Review of a nanobody designed against Clostridium bacteriohemerythrin

The nanobody covered a mostly helical surface of bacteriohemerythrin from Clostridium, with aromatic, aliphatic and charged side chains, along with the tip of the target's N-terminus. All structures and changes in binding were computed, not measured in the lab.

Target sequence: MFNWKEEYSVGVKAIDNQHKELFNLGNMIYNKIKSNNKDKMEDVKLIIKRLHEYTIYHFEYEESLMEKYNYRDYFQHQNSHKDFIDALDNMEDLDMLINQDKALVDMLNFVLEWITKHILKEDMQYKEFFLNKITG

Starting binder: QVQLQESGGGLVQPGGSLRLSCAASGLIEYFLSMSWYRQAPGKERELVATTYGGIDLTQYADSVKGRFTISRDNAKNTVSLQMNSLKPEDTAVYYCNLRDIYRGRPYNYWGQGTQVTVSS

Backbone model:
Amino acid sequence: MFNWKEEYSVGVKAIDNQHKELFNLGNMIYNKIKSNNKDKMEDVKLIIKRLHEYTIYHFEYEESLMEKYNYRDYFQHQNSHKDFIDALDNMEDLDMLINQDKALVDMLNFVLEWITKHILKEDMQYKEFFLNKITG
Amino acid sequence: QVQLQESGGGLVQPGGSLRLSCAASGLIEYFLSMSWYRQAPGKERELVATTYGGIDLTQYADSVKGRFTISRDNAKNTVSLQMNSLKPEDTAVYYCNLRDIYRGRPYNYWGQGTQVTVSS
Repeated sequence: MFNWKEEYSVGVKAIDNQHKELFNLGNMIYNKIKSNNKDKMEDVKLIIKRLHEYTIYHFEYEESLMEKYNYRDYFQHQNSHKDFIDALDNMEDLDMLINQDKALVDMLNFVLEWITKHILKEDMQYKEFFLNKITG
Repeated sequence: QVQLQESGGGLVQPGGSLRLSCAASGLIEYFLSMSWYRQAPGKERELVATTYGGIDLTQYADSVKGRFTISRDNAKNTVSLQMNSLKPEDTAVYYCNLRDIYRGRPYNYWGQGTQVTVSS
């Protein structure tokens, strides 16, 4: 469903591996949703929690590199990360009251759409900046 | 921000078919899903069918599986609900719903509803 592509590489192996793990967690959720297992939504909740925790870890890793090397758009990236976490937190309010299963799939869809857009637009901007500082 | 306009409701005999349509207009930053809900007299609104933006997944209420098909035209931001083998218990006002994220906040948008009546 949501496959890593080489065009997503930002040139920093640790970050690329973290992005791959985000896609892996997203695909695990998707595969659970597509299964016919009656208890699938409990498993989906657990994997979403792992995805949320790993996203925070990944954001902190990215931000620490940006701060260490004085990346010019550090605060913009940090704000984008905060907006994503806020959006996830806000999605749990009214949607869970109406339909919990749909709310969980909406969250998965948002996460996957956001991660792809963020990598291709914002993370790609630091590719040249970090290439000579971390690998060279 | 987003406005939804339903169409296609009406009166139909049991076993008949109807096709509902919902067109979305306005600015959508992070499209999540479009759905059909229905509300019968004296009952709570219930989810009927959902299609998602970035995920190739459709979901249906058990009561309509095999009879209803949701489809989406991304170019026109339009969702449709093909309703076949209609039963009297499908009688309800059908509402279109769109979910998005705008400036970090989730929003639900609702149409005005379109009446579907299944009666002999």

Numbering is sequential along each chain, not by an antibody scheme. Every substitution was made in the binder, on the best design so far, called the parent sequence.

The first design carried Y30F in CDR1 and I101V in CDR3. Binder Tyr30 had rested on target Phe110, Trp114 and Lys117, and Ile101 on target Met91 and Phe110. The predicted outcome for binding was an improvement, and this became the parent sequence. Phe30 kept the tyrosine's contacts, suggesting the hydroxyl was dispensable, while Val101 kept only Phe110. The contacts did not explain the gain.

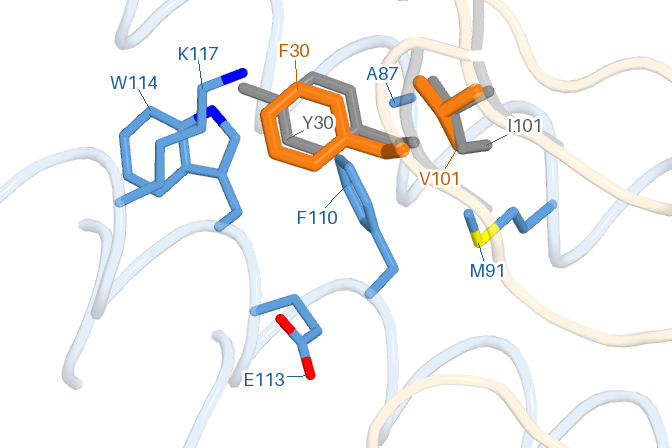
Y30F and I101V near target Met91, Phe110 and Trp114, with old side chains gray, new ones orange and target residues blue. Each close-up shows one of several predicted models, with close polar atoms joined by dashes; only those that persist from model to model count as bonds in the text.

The second design combined F30V, S33A, R99N and R105M. In CDR1, Phe30 had covered the target's aromatic patch and Ser33 had hydrogen-bonded to target Lys102 and Asp106. In CDR3, Arg99 had formed a salt bridge with target Asp95, and Arg105 had grazed target Asn90. Predicted affinity turned out lower. Asn99 bonded to Lys102, but Val30 reached only Phe110 and Ala33 lost the serine's bonds, either of which may have hurt.

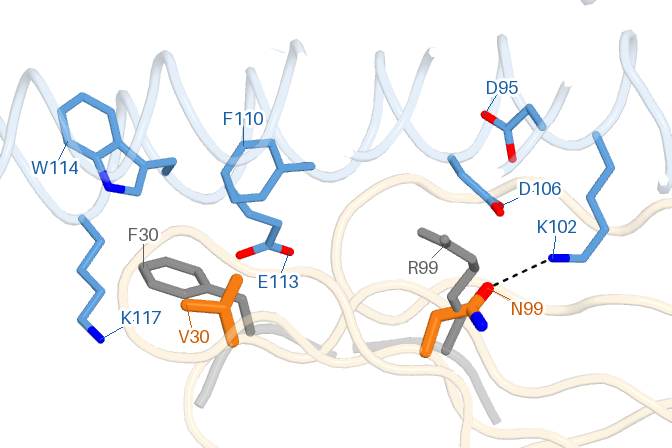
R99N and F30V near target Asp95, Lys102, Phe110 and Trp114.

The third design made L57F in CDR2, where leucine had touched target Val105. This was predicted to leave the nanobody binding less tightly. Phe57 still touched only Val105, so the ring apparently added bulk without finding new partners.

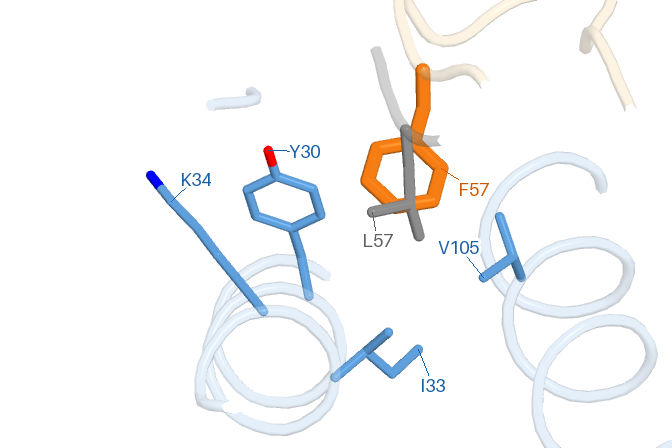
L57F near target Tyr30, Ile33, Lys34 and Val105.

The fourth design made G54I in CDR2, where glycine had offered only a backbone hydrogen bond to target Asn109. Modelled binding improved, and the substitution was carried forward. Ile54 kept that bond and packed against target Phe2, Leu112 and Glu113, probably burying nonpolar surface that glycine had left uncovered.

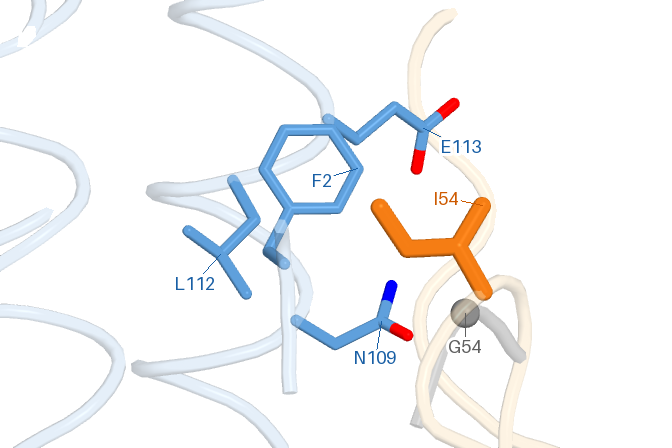
G54I near target Phe2, Asn109, Leu112 and Glu113.

The fifth design paired Y52D and I55V in CDR2. Tyr52 had lain against target Lys102, Val105 and Asp106, and Ile55 against target Tyr30, Val105, Leu108 and Asn109. Computed affinity came out about the same, and the parent sequence stayed. Val55 preserved the isoleucine's contacts, while Asp52 kept Val105 and hydrogen-bonded to Asn109, perhaps offsetting the lost ring.

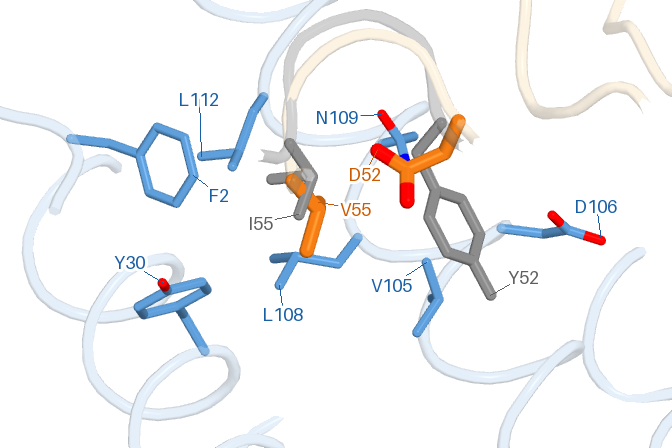
I55V and Y52D near target Tyr30, Val105, Leu108 and Asn109.

The sixth design introduced E29D in CDR1 and R105D. The Glu29 backbone had bonded to target Lys117, and Arg105 had only brushed target Asn90. The nanobody was predicted to bind far less tightly. Asp29 formed a salt bridge with Lys117 and Asp105 remained peripheral. Binder Leu32 and Ile55 lost some packing, but the contacts did not account for so large a fall.

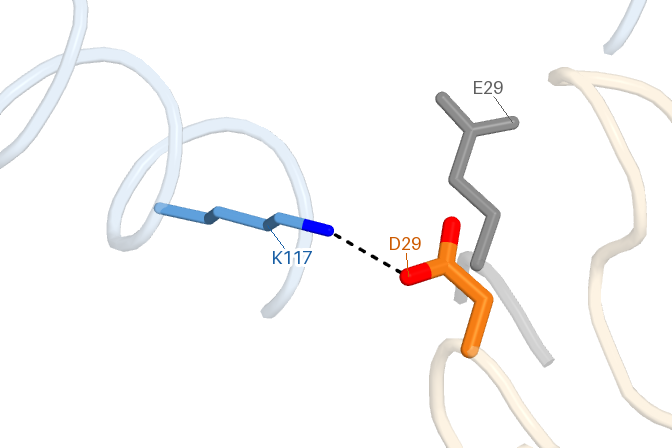
E29D beside target Lys117.

The seventh design combined I55V, L57I, R99D and D100E. Ile55 had sat by target Tyr30 and Leu108, Leu57 on target Val105, and Arg99 opposite target Asp95, while Asp100 had no stable partner. The computed result was an improvement, giving a new parent sequence. Ile57 reached target Tyr30, Ile33 and Lys34 as well as Val105, and Asp99 formed a salt bridge with target Lys102, despite the like charge of nearby Asp106. Either could have helped, but neither was tested alone.

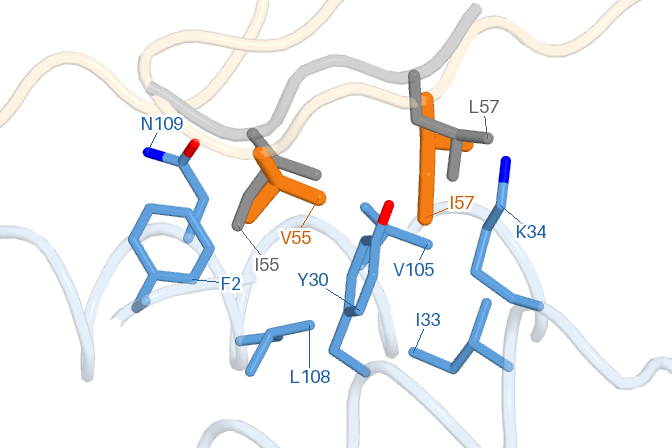
I55V and L57I near target Tyr30, Ile33, Lys34 and Val105.

The eighth design made L32G in CDR1, where leucine had pressed against target Asp106 and Phe110. Predicted affinity turned out far lower. Gly32 made only a backbone bond to target Asn109, and binder Ser33 lost its bond to Asp106. Removing the side chain probably uncovered nonpolar surface and loosened the loop.

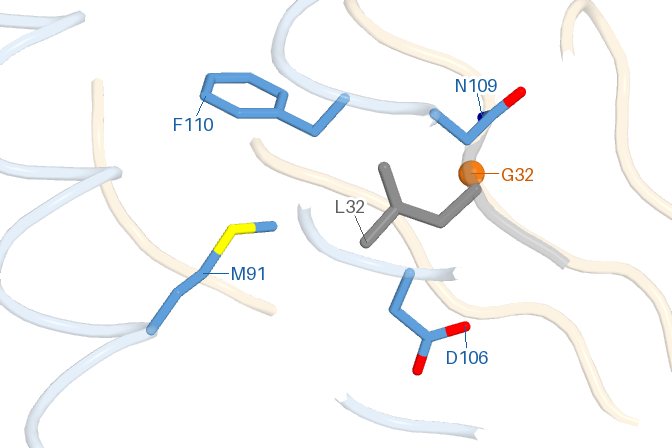
L32G near target Met91, Asp106, Asn109 and Phe110.

The ninth design carried F30W, Y52L, Q59H and R103E. Phe30 had covered the aromatic patch and Tyr52 the area around target Val105. Gln59 in CDR2 had skimmed that same area, and Arg103 in CDR3 had grazed target Asp83. These substitutions left modelled binding far weaker. No reliable pose emerged, so the cause could not be traced.

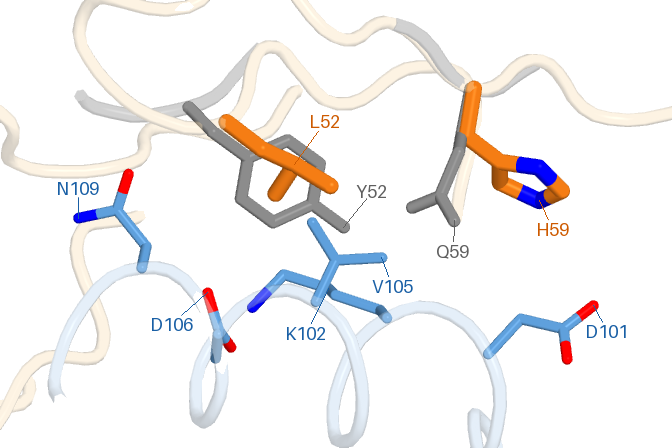
Y52L and Q59H laid onto the parent sequence's pose, near target Asp101, Lys102, Val105 and Asp106.

The tenth design combined L32V, S33T, D56Q and V101H. Leu32 and Val101 had shared target Phe110, Ser33 had bonded to target Lys102 and Asp106, and Asp56 in CDR2 had touched target Met1. The predicted outcome was a steep decline. The binder could not be placed with confidence, so disturbed packing around Phe110 remained only a guess.

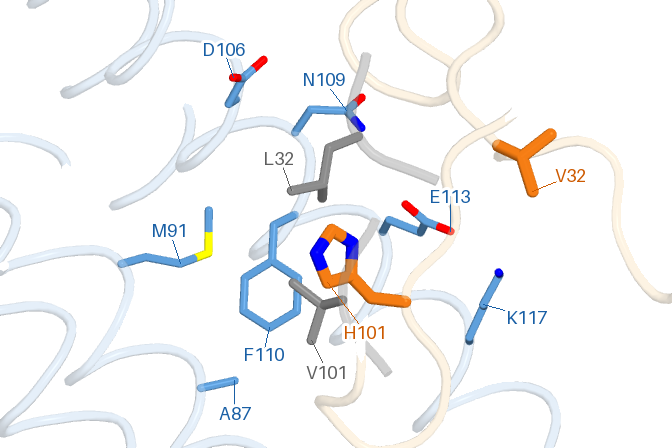
V101H and L32V near target Met91, Asp106 and Phe110.

The eleventh design made F30W, L32W, T50I and D56P. Phe30 and Leu32 had met target Phe110, Thr50 in CDR2 had touched target Lys102, and Asp56 had lain on target Met1. Computed affinity came out far lower. The binder shifted, both tryptophans made only glancing contact, and Ile50 had no steady partner. The larger rings may not have fitted the original arrangement.

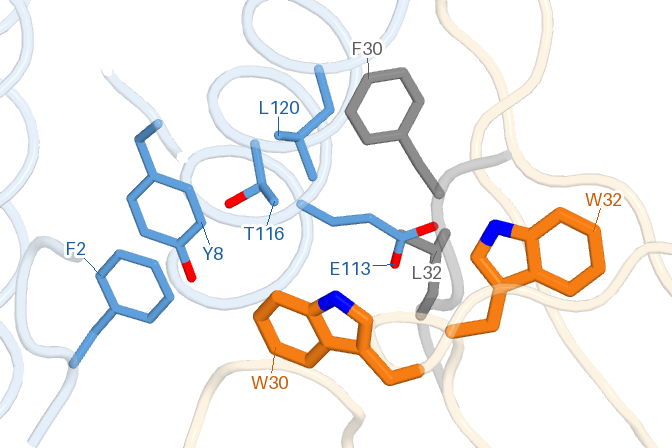
F30W and L32W near target Phe2, Tyr8, Glu113 and Thr116, with the old binder laid onto the new pose.

The twelfth design carried F30Y, F31L, I54V and D99L. Phe30 had occupied the aromatic patch, the Phe31 backbone had bonded to target Asn109, Ile54 had reached target Phe2 and Leu112, and Asp99 had paired with target Lys102. The nanobody was predicted to bind about as tightly, and the parent sequence was retained. Binder Tyr30 and Leu31 preserved the old contacts, Val54 lost Phe2 and Leu112, and Leu99 lay against target Asp106. The salt bridge therefore seemed replaceable in this combination.

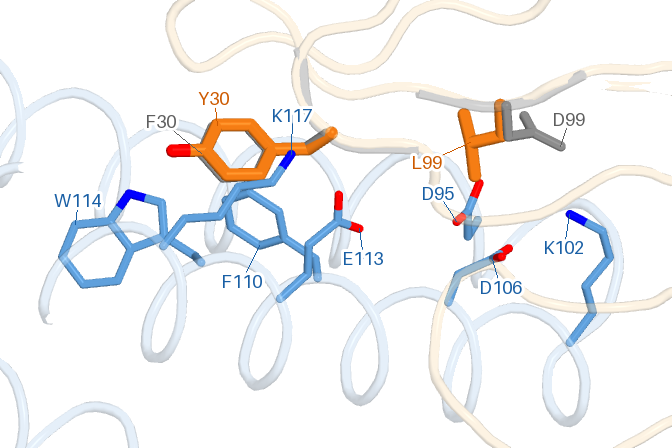
F30Y and D99L near target Lys102, Asp106, Phe110 and Trp114.

The thirteenth design combined F30Y, F31G, V55I and E100D. Phe30 had lain on the aromatic patch, the Phe31 and Val55 backbones had bonded to target Asn109, and Glu100 had made no lasting contact. Modelled binding declined. Binder Tyr30 and Ile55 kept the existing contacts, but Gly31 lost its bond. Since leucine had preserved it, glycine's flexibility was a plausible cause.

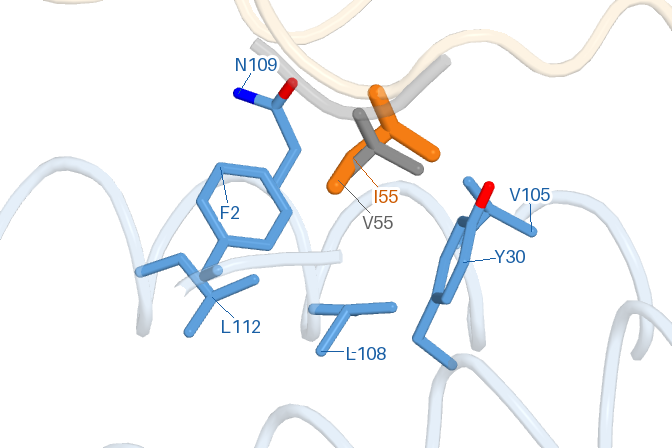
V55I near target Phe2, Tyr30, Leu108 and Asn109.

The fourteenth design made I54N, I57L, D99Y and Y107E. Ile54 had covered target Phe2 and Leu112, Ile57 had reached target Ile33 and Lys34, and Asp99 had paired with target Lys102. Tyr107 in CDR3 had no steady partner. Predicted affinity turned out lower. Asn54 hydrogen-bonded to target Glu113 and Tyr99 leaned on target Asp106, but the old contacts just named were all lost. Reduced nonpolar packing in CDR2 probably contributed.

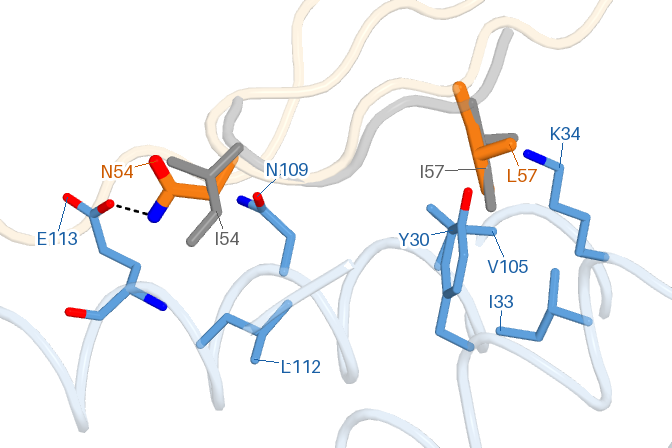
I54N and I57L near target Ile33, Lys34, Leu112 and Glu113.

The fifteenth design paired F30Y and I54V, replacing the ring on target Phe110 and Trp114 and the isoleucine on target Phe2 and Leu112. This left predicted binding about as tight, and the parent sequence stood. Binder Tyr30 matched the phenylalanine's contacts, and Val54 reached less far but kept the backbone bond to target Asn109. A smaller branched side chain apparently sufficed.

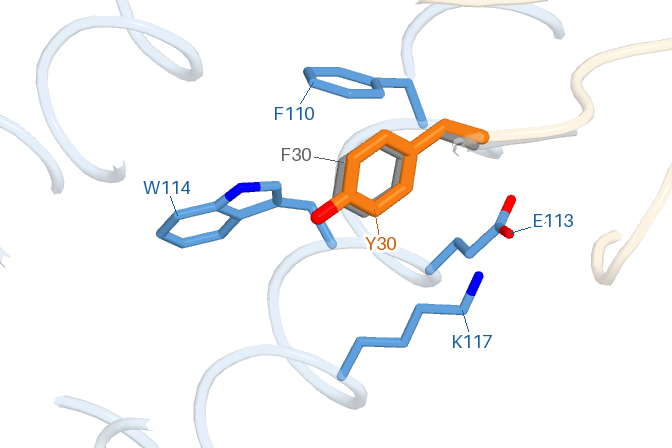
F30Y near target Phe110, Glu113, Trp114 and Lys117.

The sixteenth design introduced S33Q and V55T. Ser33 had bonded to target Lys102 and Asp106, and Val55 had nestled among target Tyr30, Val105 and Leu108. The computed outcome was a large decline, with no dependable pose. Glutamine may have been too long, or threonine too polar for its surroundings.

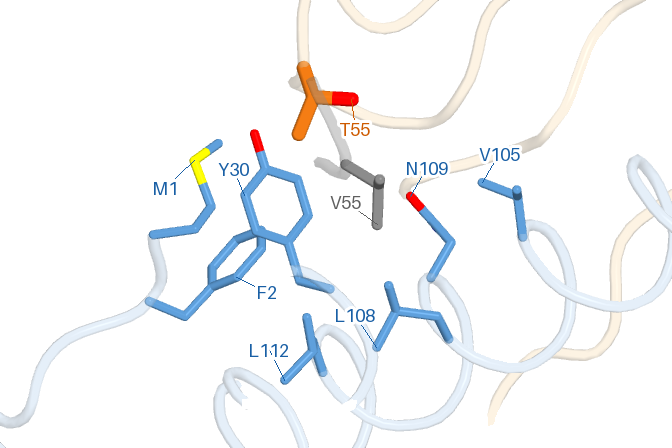
V55T laid onto the parent sequence's pose, near target Tyr30, Val105 and Leu108.

The seventeenth design paired Y52T and I57L. Tyr52 had spanned target Lys102, Val105 and Asp106, and Ile57 had extended to target Lys34. Modelled affinity came out lower. Thr52 kept only Val105, without the hydrogen bond aspartate had supplied, and Leu57 lost Lys34. Either loss could have mattered.

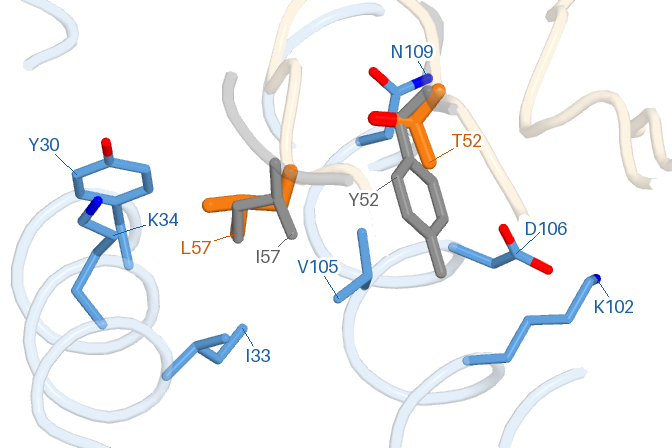
I57L and Y52T near target Lys34, Lys102, Val105 and Asp106.

The best overall was the seventh design, predicted to bind far better than the start and modelled with a confident interface. It carried Y30F, G54I, I55V, L57I, R99D, D100E and I101V.

Final binder: QVQLQESGGGLVQPGGSLRLSCAASGLIEFFLSMSWYRQAPGKERELVATTYGIVDITQYADSVKGRFTISRDNAKNTVSLQMNSLKPEDTAVYYCNLDEVYRGRPYNYWGQGTQVTVSS

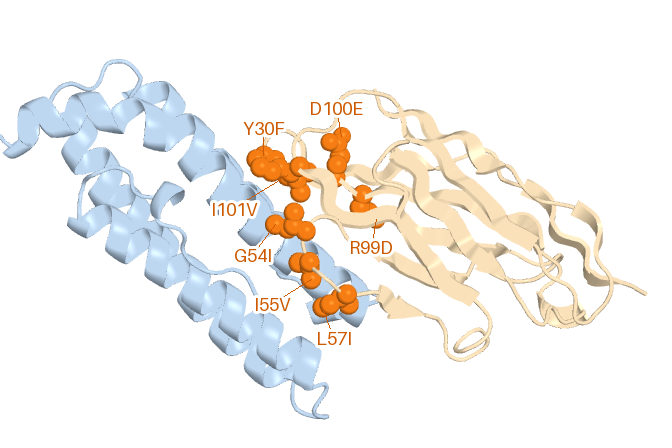
The final complex, with the target pale blue, the binder pale orange and side chains that differ from the start as orange spheres.

In CDR1, the predictions favored phenylalanine or tyrosine at binder position 30 over target Phe110 and Trp114, leucine at 32, and serine at 33 bonding to target Lys102 and Asp106. In CDR2, they favored isoleucine or valine at 54 and 55 and isoleucine at 57, covering the target's nonpolar surface while the backbone bonded to target Asn109. Binder Tyr52 and Asp99 suited the area around target Lys102, though each was replaceable in some combinations.

Single substitutions argued against glycine at binder positions 32 and 54 and phenylalanine at 57. Less certainly, because they came in groups, the predictions disfavored tryptophan or valine at 30 and 32, glycine at 31, replacements for Ser33, polar side chains at 54 and 55, and the pair of aspartates at 29 and 105.